Q: The target is a cupin from Gammaproteobacteria, possibly one domain of the protein: MKKELRIIDTVFADESFPTIKALVSGDEIPGTTMKILLEECEAKIVKYDKGSVIPKHKHDSETFKFILRGRIETPEGEQLIAGIGDYRCGGFEYGPWNILEDTYILVLQPKGTKAFKA

The starting design is a 72-residue minibinder: SKEELKKRFELFLEAMAIAIELAQEQGYTPRIRINLAEEDDIEDLVDIVREFLEENPHVKMSYFSFRKLKKN

In silico complex, binder last:
């Protein structure tokens, strides 16, 4: 029995956390749901539905991403799973990602950070 | 300076500690990749992370790696 389900389920069931779609260059990414945990430093949990493709993108500021649950395939064939974290400066690319399982990612970035097509 | 870098990184260290605790509850060993631009001082950041680990012994089973990224 995986204990991470309790915190994810709690956050996604709690309507007091704002819910939005993930955006790239202002366009919604299908198959995504974000729960905003803290607005002051933009702490959030992002869900990617199994089967989604997350386009190649970059952020305009530093971003920390940590996989809480799920499985992502990178273009290089690496599979990213729970426990893998990635901090990087703004301007460096992620993806495209093939989402192999429903995936939940903790994201921390400065308030106002945006994602753009790479 | 090292102090400016530590101030910038402070919130990320807190988020990493929370993420590490969550991963440990799930039975995973956390692996955190810290990717820096060429101009960043990698030795200062390694020192900052080392000091953080010394101050937070509950996260000692984490693995940190540091990399410099090239644009493109």
């Amino acid at each position: 029995m995986k204990k991470e389900l309790r915190i994810i389920d709690t956050v996604f069931a709690d309507e007091s956390f704002p819910t939005i779609k993930a955006l790239v260059s202002g366009d919604e990414i299908p198959g995504t749901t974000m729960k905003i945990l803290l607005e002051e430093c933009e702490a959030k949990i992002v869900k990617y539905d199994k089967g989604s493709v997350i386009p190649k993108h970059k952020h305009d500021s530093e971003t920390f991403k940590f996989i809480l649950r799920g499985r992502i395939e990178t273009p290089e064939g690496e599979q990213l799973i729970a426990g893998i974290g990635d901090y990087r400066c703004g301007g460096f690319e992620y993806g495209p990602w093939n989402i192999l399982e429903d995936t939940y990612i903790l994201v921390l970035q400065p308030k106002g950070t945006k994602a753009f097509k790479a | 300076s090292k102090e400016e870098l530590k101030k910038r990184f402070e919130l990320f260290l807190e988020a990493m500690a929370i993420a590490i605790e969550l991963a440990q509850e799930q039975g995973y060993t956390p692996r955190i990749r810290i990717n820096l631009a060429e101009e960043d001082d990698i030795e200062d950041l390694v020192d900052i992370v080392r000091e953080f680990l010394e101050e937070n012994p509950h996260v000692k089973m984490s693995y940190f790696s540091f990399r410099k990224l090239k644009k493109n």

A: Every structure and binding effect discussed here is computed, not measured.

Q: The binder's F12, in its first helix, rests against the target's E62, F64, Y87 and L108. What does F12R do to binding?

A: It is predicted to weaken binding greatly, and no reliable pose emerges. Arginine probably pays heavily for bringing a charge into a largely hydrophobic patch, even with E62 nearby.

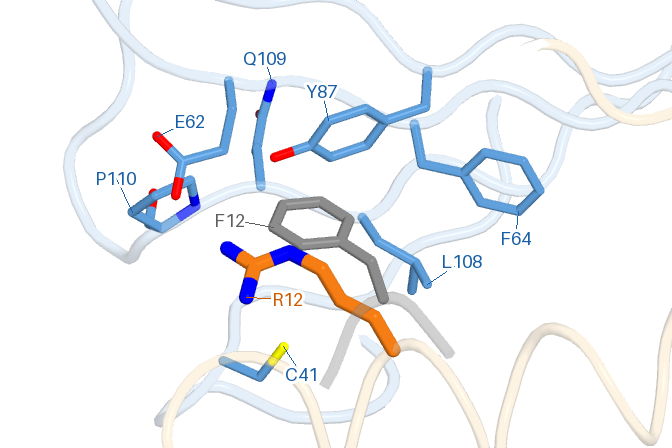
F12R beside the target's E62, F64, Y87 and L108, with the old side chain gray, the new one orange and target residues blue. The close-ups each come from a single predicted structure, whose polar contacts are dashed; some don't hold up in repeat predictions, and the text doesn't count them.

Q: I34, in the binder's first strand, touches the target's Y87. Does I34Y cost us anything?

A: Yes, predicted binding drops, and the binder's placement becomes uncertain. Branched isoleucine suits a strand, and the larger tyrosine may not fit beside Y87.

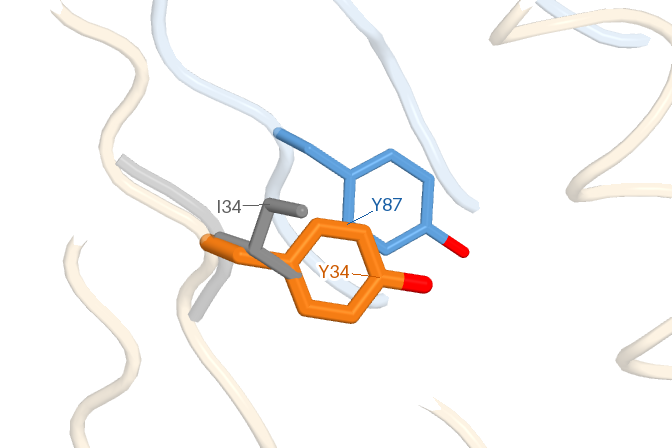
I34Y with the target's Y87.

Q: The binder's R33 forms a salt bridge with the target's E78 and backbone hydrogen bonds with G85 and Y87. Does R33S reduce its hold?

A: No, the modelled hold is about the same, so arginine stays. Serine gives up the salt bridge but keeps the backbone bonds, suggesting that strand pairing matters more here than the charge pair.

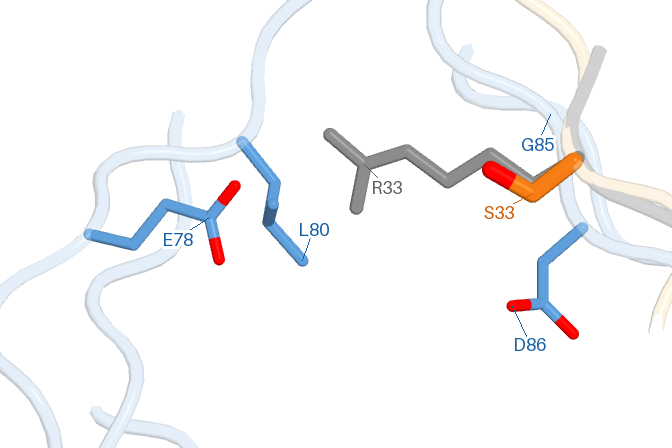
R33S near the target's E78, L80, G85 and D86.

Q: Q26, late in the binder's first helix, lies against the target's E4. How does Q26M affect recognition?

A: Predicted recognition is essentially unchanged, and the swap is set aside. Methionine also touches E4, while the binder's I34 loses contact with the target's Y87. A greasier side chain seems to offer little beside a glutamate.

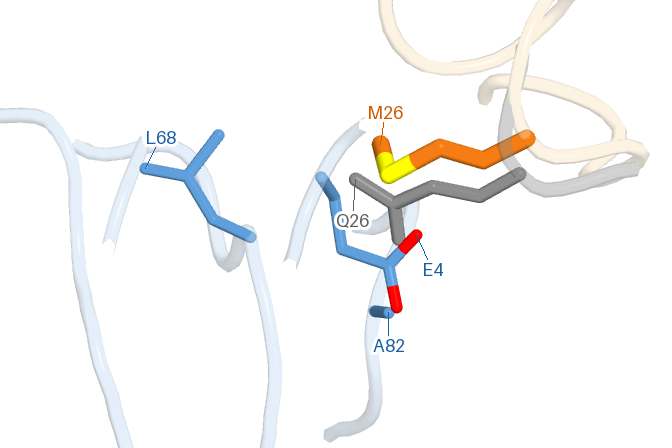
Q26M with the target's E4, L68 and A82.

Q: D40, in the binder's second helix, only grazes the target's C89. What does D40Y do?

A: Nothing notable; computed binding holds steady, and aspartate stays. Tyrosine settles against C89, but the binder's A15 loses touch with the target's F64. An added contact need not bring a net gain.

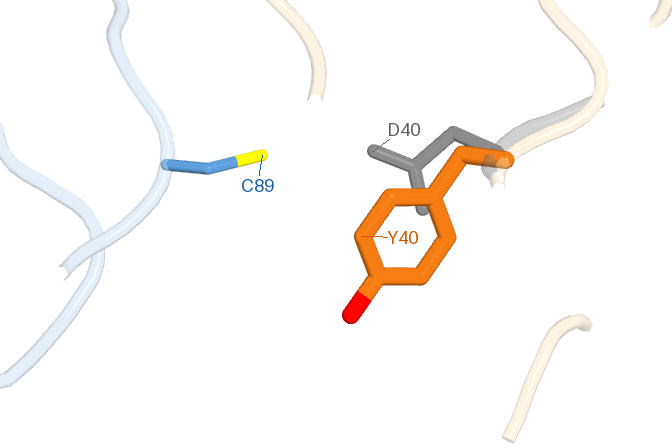
D40Y next to the target's C89.

Q: The next candidate pairs F12L, at the target's patch around F64 and Y87, with L69I, in a binder loop touching the target's F92. Is there a cost?

A: Yes, binding is predicted to fall, with no dependable pose. Leucine may fill the patch less well than a ring, which would fit the F12R result, but L69I could also be responsible.

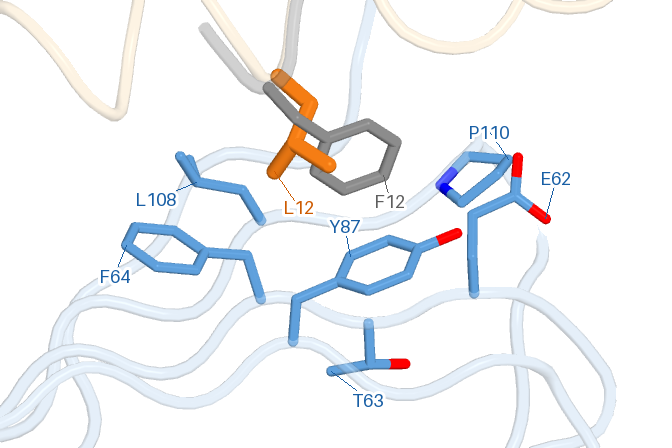
F12L, one of the two swaps, among the target's E62, F64, Y87 and L108.

Q: A19, in the binder's first helix, sits against the target's F66. Does A19K loosen the hold?

A: Yes, the predicted hold is greatly reduced, and the complex has no trustworthy pose. Alanine lets the helix lie close to the target, whereas lysine probably forces length and charge into a tight, nonpolar space.

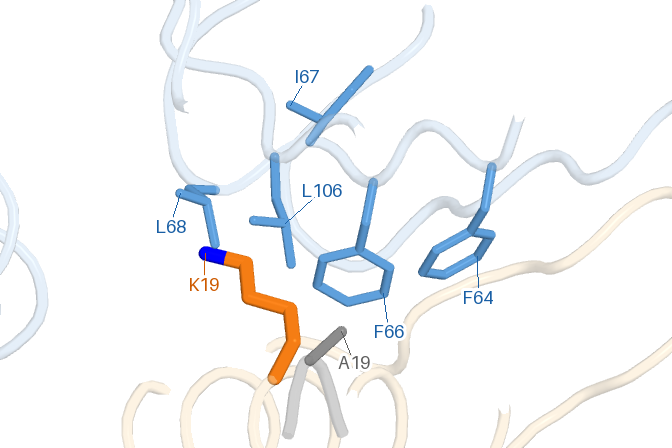
A19K laid onto the earlier design's pose, with the target's F64, F66, L68 and L106.

Q: On the same helix, the binder's L22 just brushes the target's I7 and L68. What is the effect of L22Y on recognition?

A: Recognition is predicted to improve, and this candidate becomes the working design. Tyrosine presses against L68 and hydrogen-bonds to its backbone. The likely advantage is a longer reach, combining a ring for packing with a hydroxyl that leucine lacks.

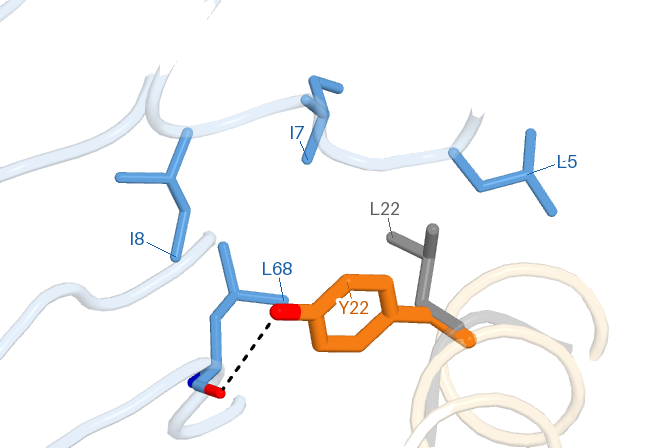
L22Y with the target's L5, I7, I8 and L68.

Q: N35, in the binder's first strand, hydrogen-bonds to the target's D86 and the backbone of Y87, and leans on R88. What does N35D do?

A: It strengthens predicted binding greatly and joins L22Y in the working design. Aspartate loses the bond to D86 but forms a salt bridge with R88, and its backbone pairs with C89 as well as Y87. Elsewhere, the binder's R8 gains a salt bridge with the target's E62, and the binder's F12 trades contact with the target's T63 for Q109. Matching R88's positive charge probably anchors the strand and helps the helix settle.

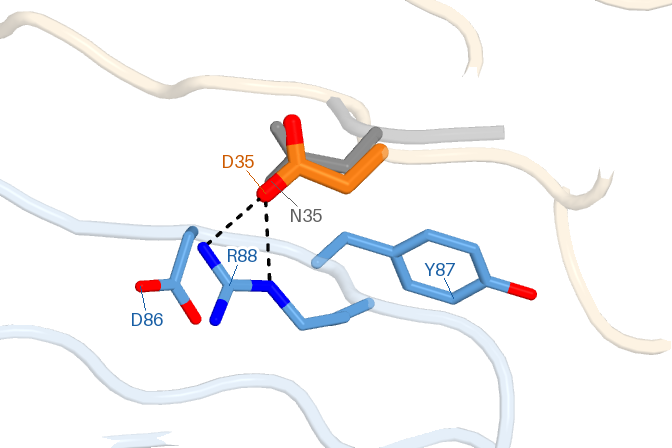
N35D beside the target's D86, Y87 and R88.

Q: I32, on that binder strand, now contacts the target's F64 and F66. Does I32V cost us anything?

A: Yes, modelled binding declines, so isoleucine stays. Valine keeps F66 but no longer reaches F64, and the binder's A19 loses F64 too. Despite new contacts elsewhere, removing one methyl group seems to leave this hydrophobic cluster underfilled.

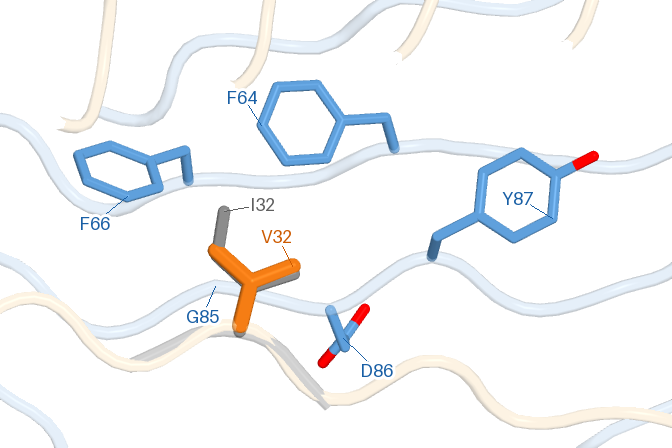
I32V with the target's F64, F66 and Y87.

Q: The binder's Q24, in the first helix, has no lasting target contact, while its R31 pairs backbone to backbone with the target's G83 and G85. Do Q24L and R31A together reduce the hold?

A: Yes, the computed hold is far weaker. The binder shifts, neither new residue keeps a steady target contact, and its R8 and F12 both lose the target's E62. The end of the strand appears to come unpaired, though this candidate alone cannot show which swap is responsible.

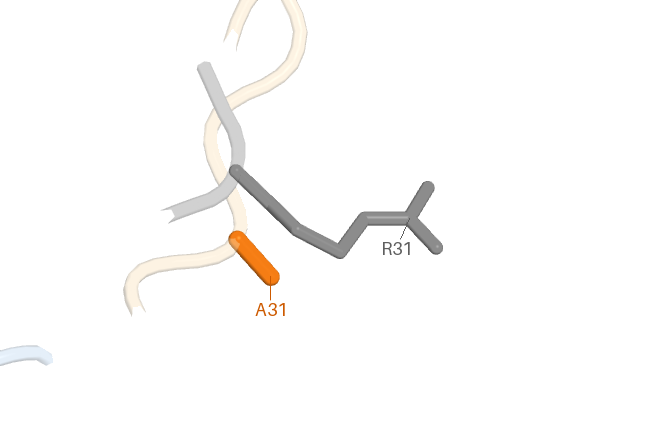
R31A with the old binder laid onto the new pose, and no target residue close enough to draw.

Q: How does R31A alone, at that pairing with the target's G83 and G85, affect recognition?

A: Predicted recognition suffers, though less than with both swaps, which suggests Q24L added to the damage. Alanine keeps the backbone bonds, so the contacts do not explain the drop. Its weaker preference for strands is one possibility. Neither swap is kept.

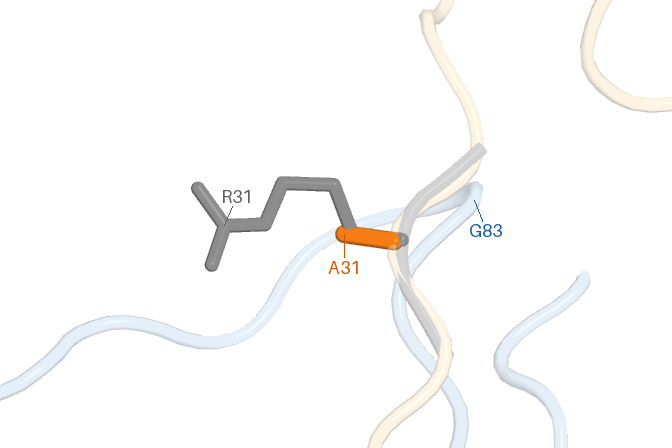
R31A near the target's G83.

Q: K71, in the binder's closing loop, touches the target's F92. What does K71N do?

A: Little; predicted binding holds steady, and lysine stays. The shorter asparagine makes no lasting contact with the target, so that touch on F92 looks dispensable.

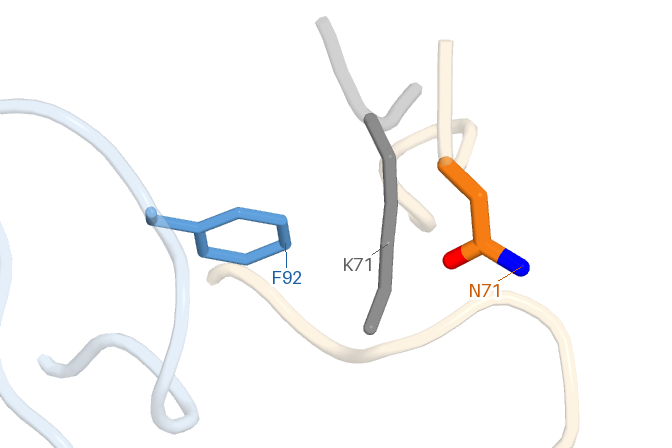
K71N with the target's F92.

Q: Back at the binder's R31, whose backbone bonds to the target's G83 and G85, does R31P carry a cost?

A: Yes, a large predicted loss, with no convincing pose. Proline has no backbone NH to donate and restricts the chain's shape, so it probably disrupts the strand pairing that alanine alone could still make.

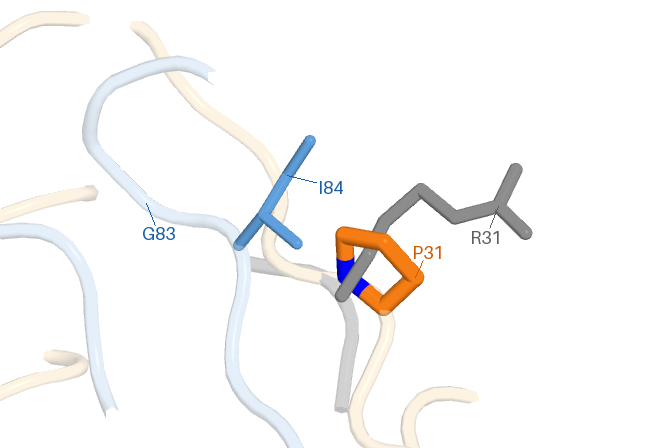
R31P beside the target's G83 and I84.

Q: The binder's Q26 touches the target's E4. Its R33 bridges to the target's E78 and pairs with G85 and Y87, but also lies near the positive R88. Do Q26E and R33S together weaken the hold?

A: No, the predicted hold becomes firmer, and both enter the working design. Glutamate touches the target's M1 and hydrogen-bonds to its backbone, though it remains against the like-charged E4. Serine keeps the strand pairing while shedding both the salt bridge and the proximity of like charges at R88. Either change could help. R33S alone was neutral, but that was before N35D, so the credit cannot be assigned.

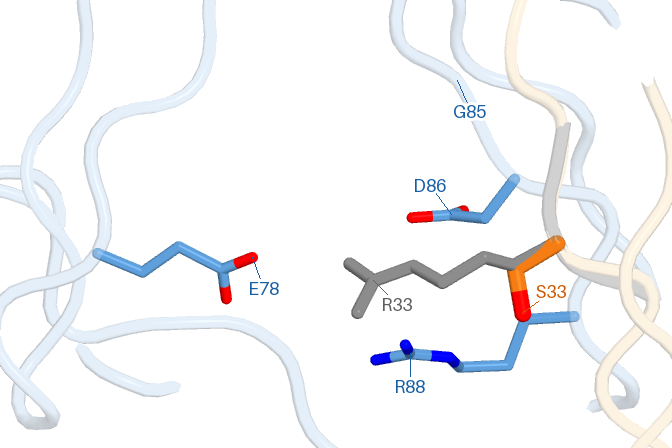
R33S, one of the two swaps, with the target's E78, G85, D86 and R88.

Q: E55, in the binder's second helix, makes no steady target contact. What does E55D mean for recognition?

A: Modelled recognition looks much the same, and glutamate stays. Aspartate keeps the charge and is likewise out of contact, so the target probably cannot tell them apart.

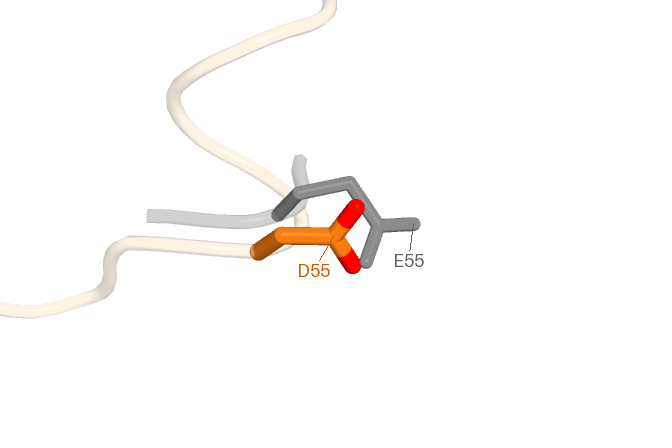
E55D, with no target residue close enough to draw.

Q: In the working design, the binder's D40 has no persistent target contact. What does D40M do?

A: Predicted binding hardly moves, so the swap is dropped. Methionine and the binder's L36 both come to touch the target's C89, while the binder's R8 packs less against the target's E62. As with tyrosine, reaching C89 from here appears to bring no net benefit.

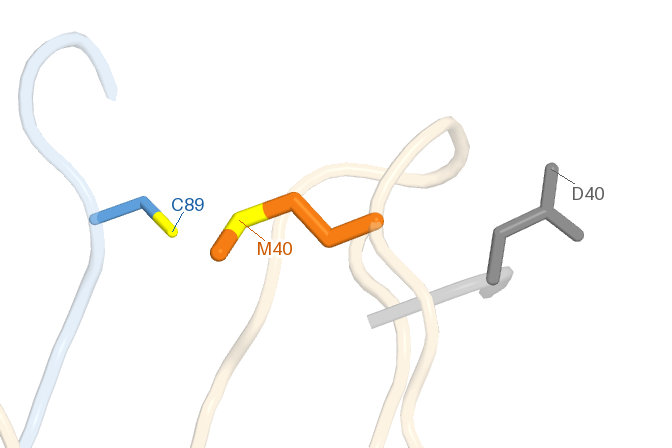
D40M near the target's C89, with the old binder laid onto the new pose.

Q: R8, in the binder's first helix, forms a salt bridge with the target's E62, and the binder's K71 touches the target's F92. Do R8Y and K71R cost us anything?

A: Yes, computed binding falls, and neither is kept. R71 still touches F92, but Y8 lies against the target's P110 with no salt bridge. The binder's A19 and I32 lose the target's F64, and its Y22 loses the hydrogen bond to the target's L68. R8Y is the likelier cause, since position 71 tolerated asparagine, but neither swap is tested alone.

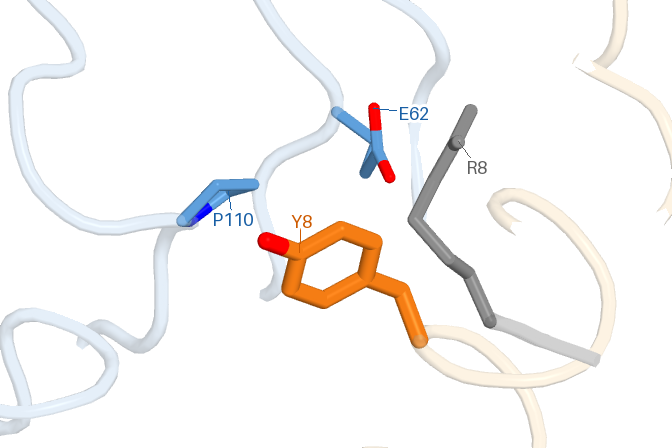
R8Y, one of the two swaps, with the target's E62 and P110.

Q: Which design is best overall?

A: The one carrying L22Y, Q26E, R33S and N35D. It is predicted to bind far better than the starting design, with a confidently modelled interface.

Its sequence is: SKEELKKRFELFLEAMAIAIEYAQEEGYTPRISIDLAEEDDIEDLVDIVREFLEENPHVKMSYFSFRKLKKN

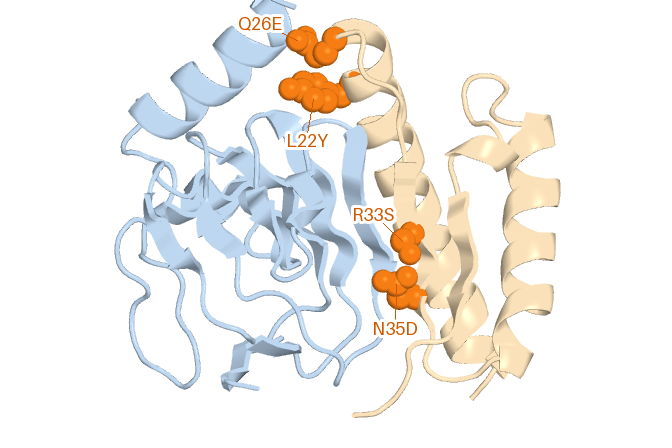
The final complex, with the target pale blue, the binder pale orange and side chains that differ from the start as orange spheres.

Q: What does this target want from a binder?

A: The predictions favor a binder strand, residues 31 to 35, paired with the target's backbone from G83 to C89, beside a helix covering the target's F64, F66 and Y87.

On the strand, they favor arginine over alanine at 31, isoleucine at 32 and 34, and aspartate at 35 to meet the target's R88. On the helix, they favor phenylalanine at 12, a small residue at 19, and tyrosine at 22 to reach the target's L68. Arginine at 8, opposite the target's E62, is probably worth keeping, and glutamate at 26 with serine at 33 is favored as a pair. Binder positions 40, 55 and 71 seem to matter little.

The predictions argue against positive charges at 12 or 19 in the hydrophobic patch, proline in the pairing strand, and shrinking I32 or enlarging I34.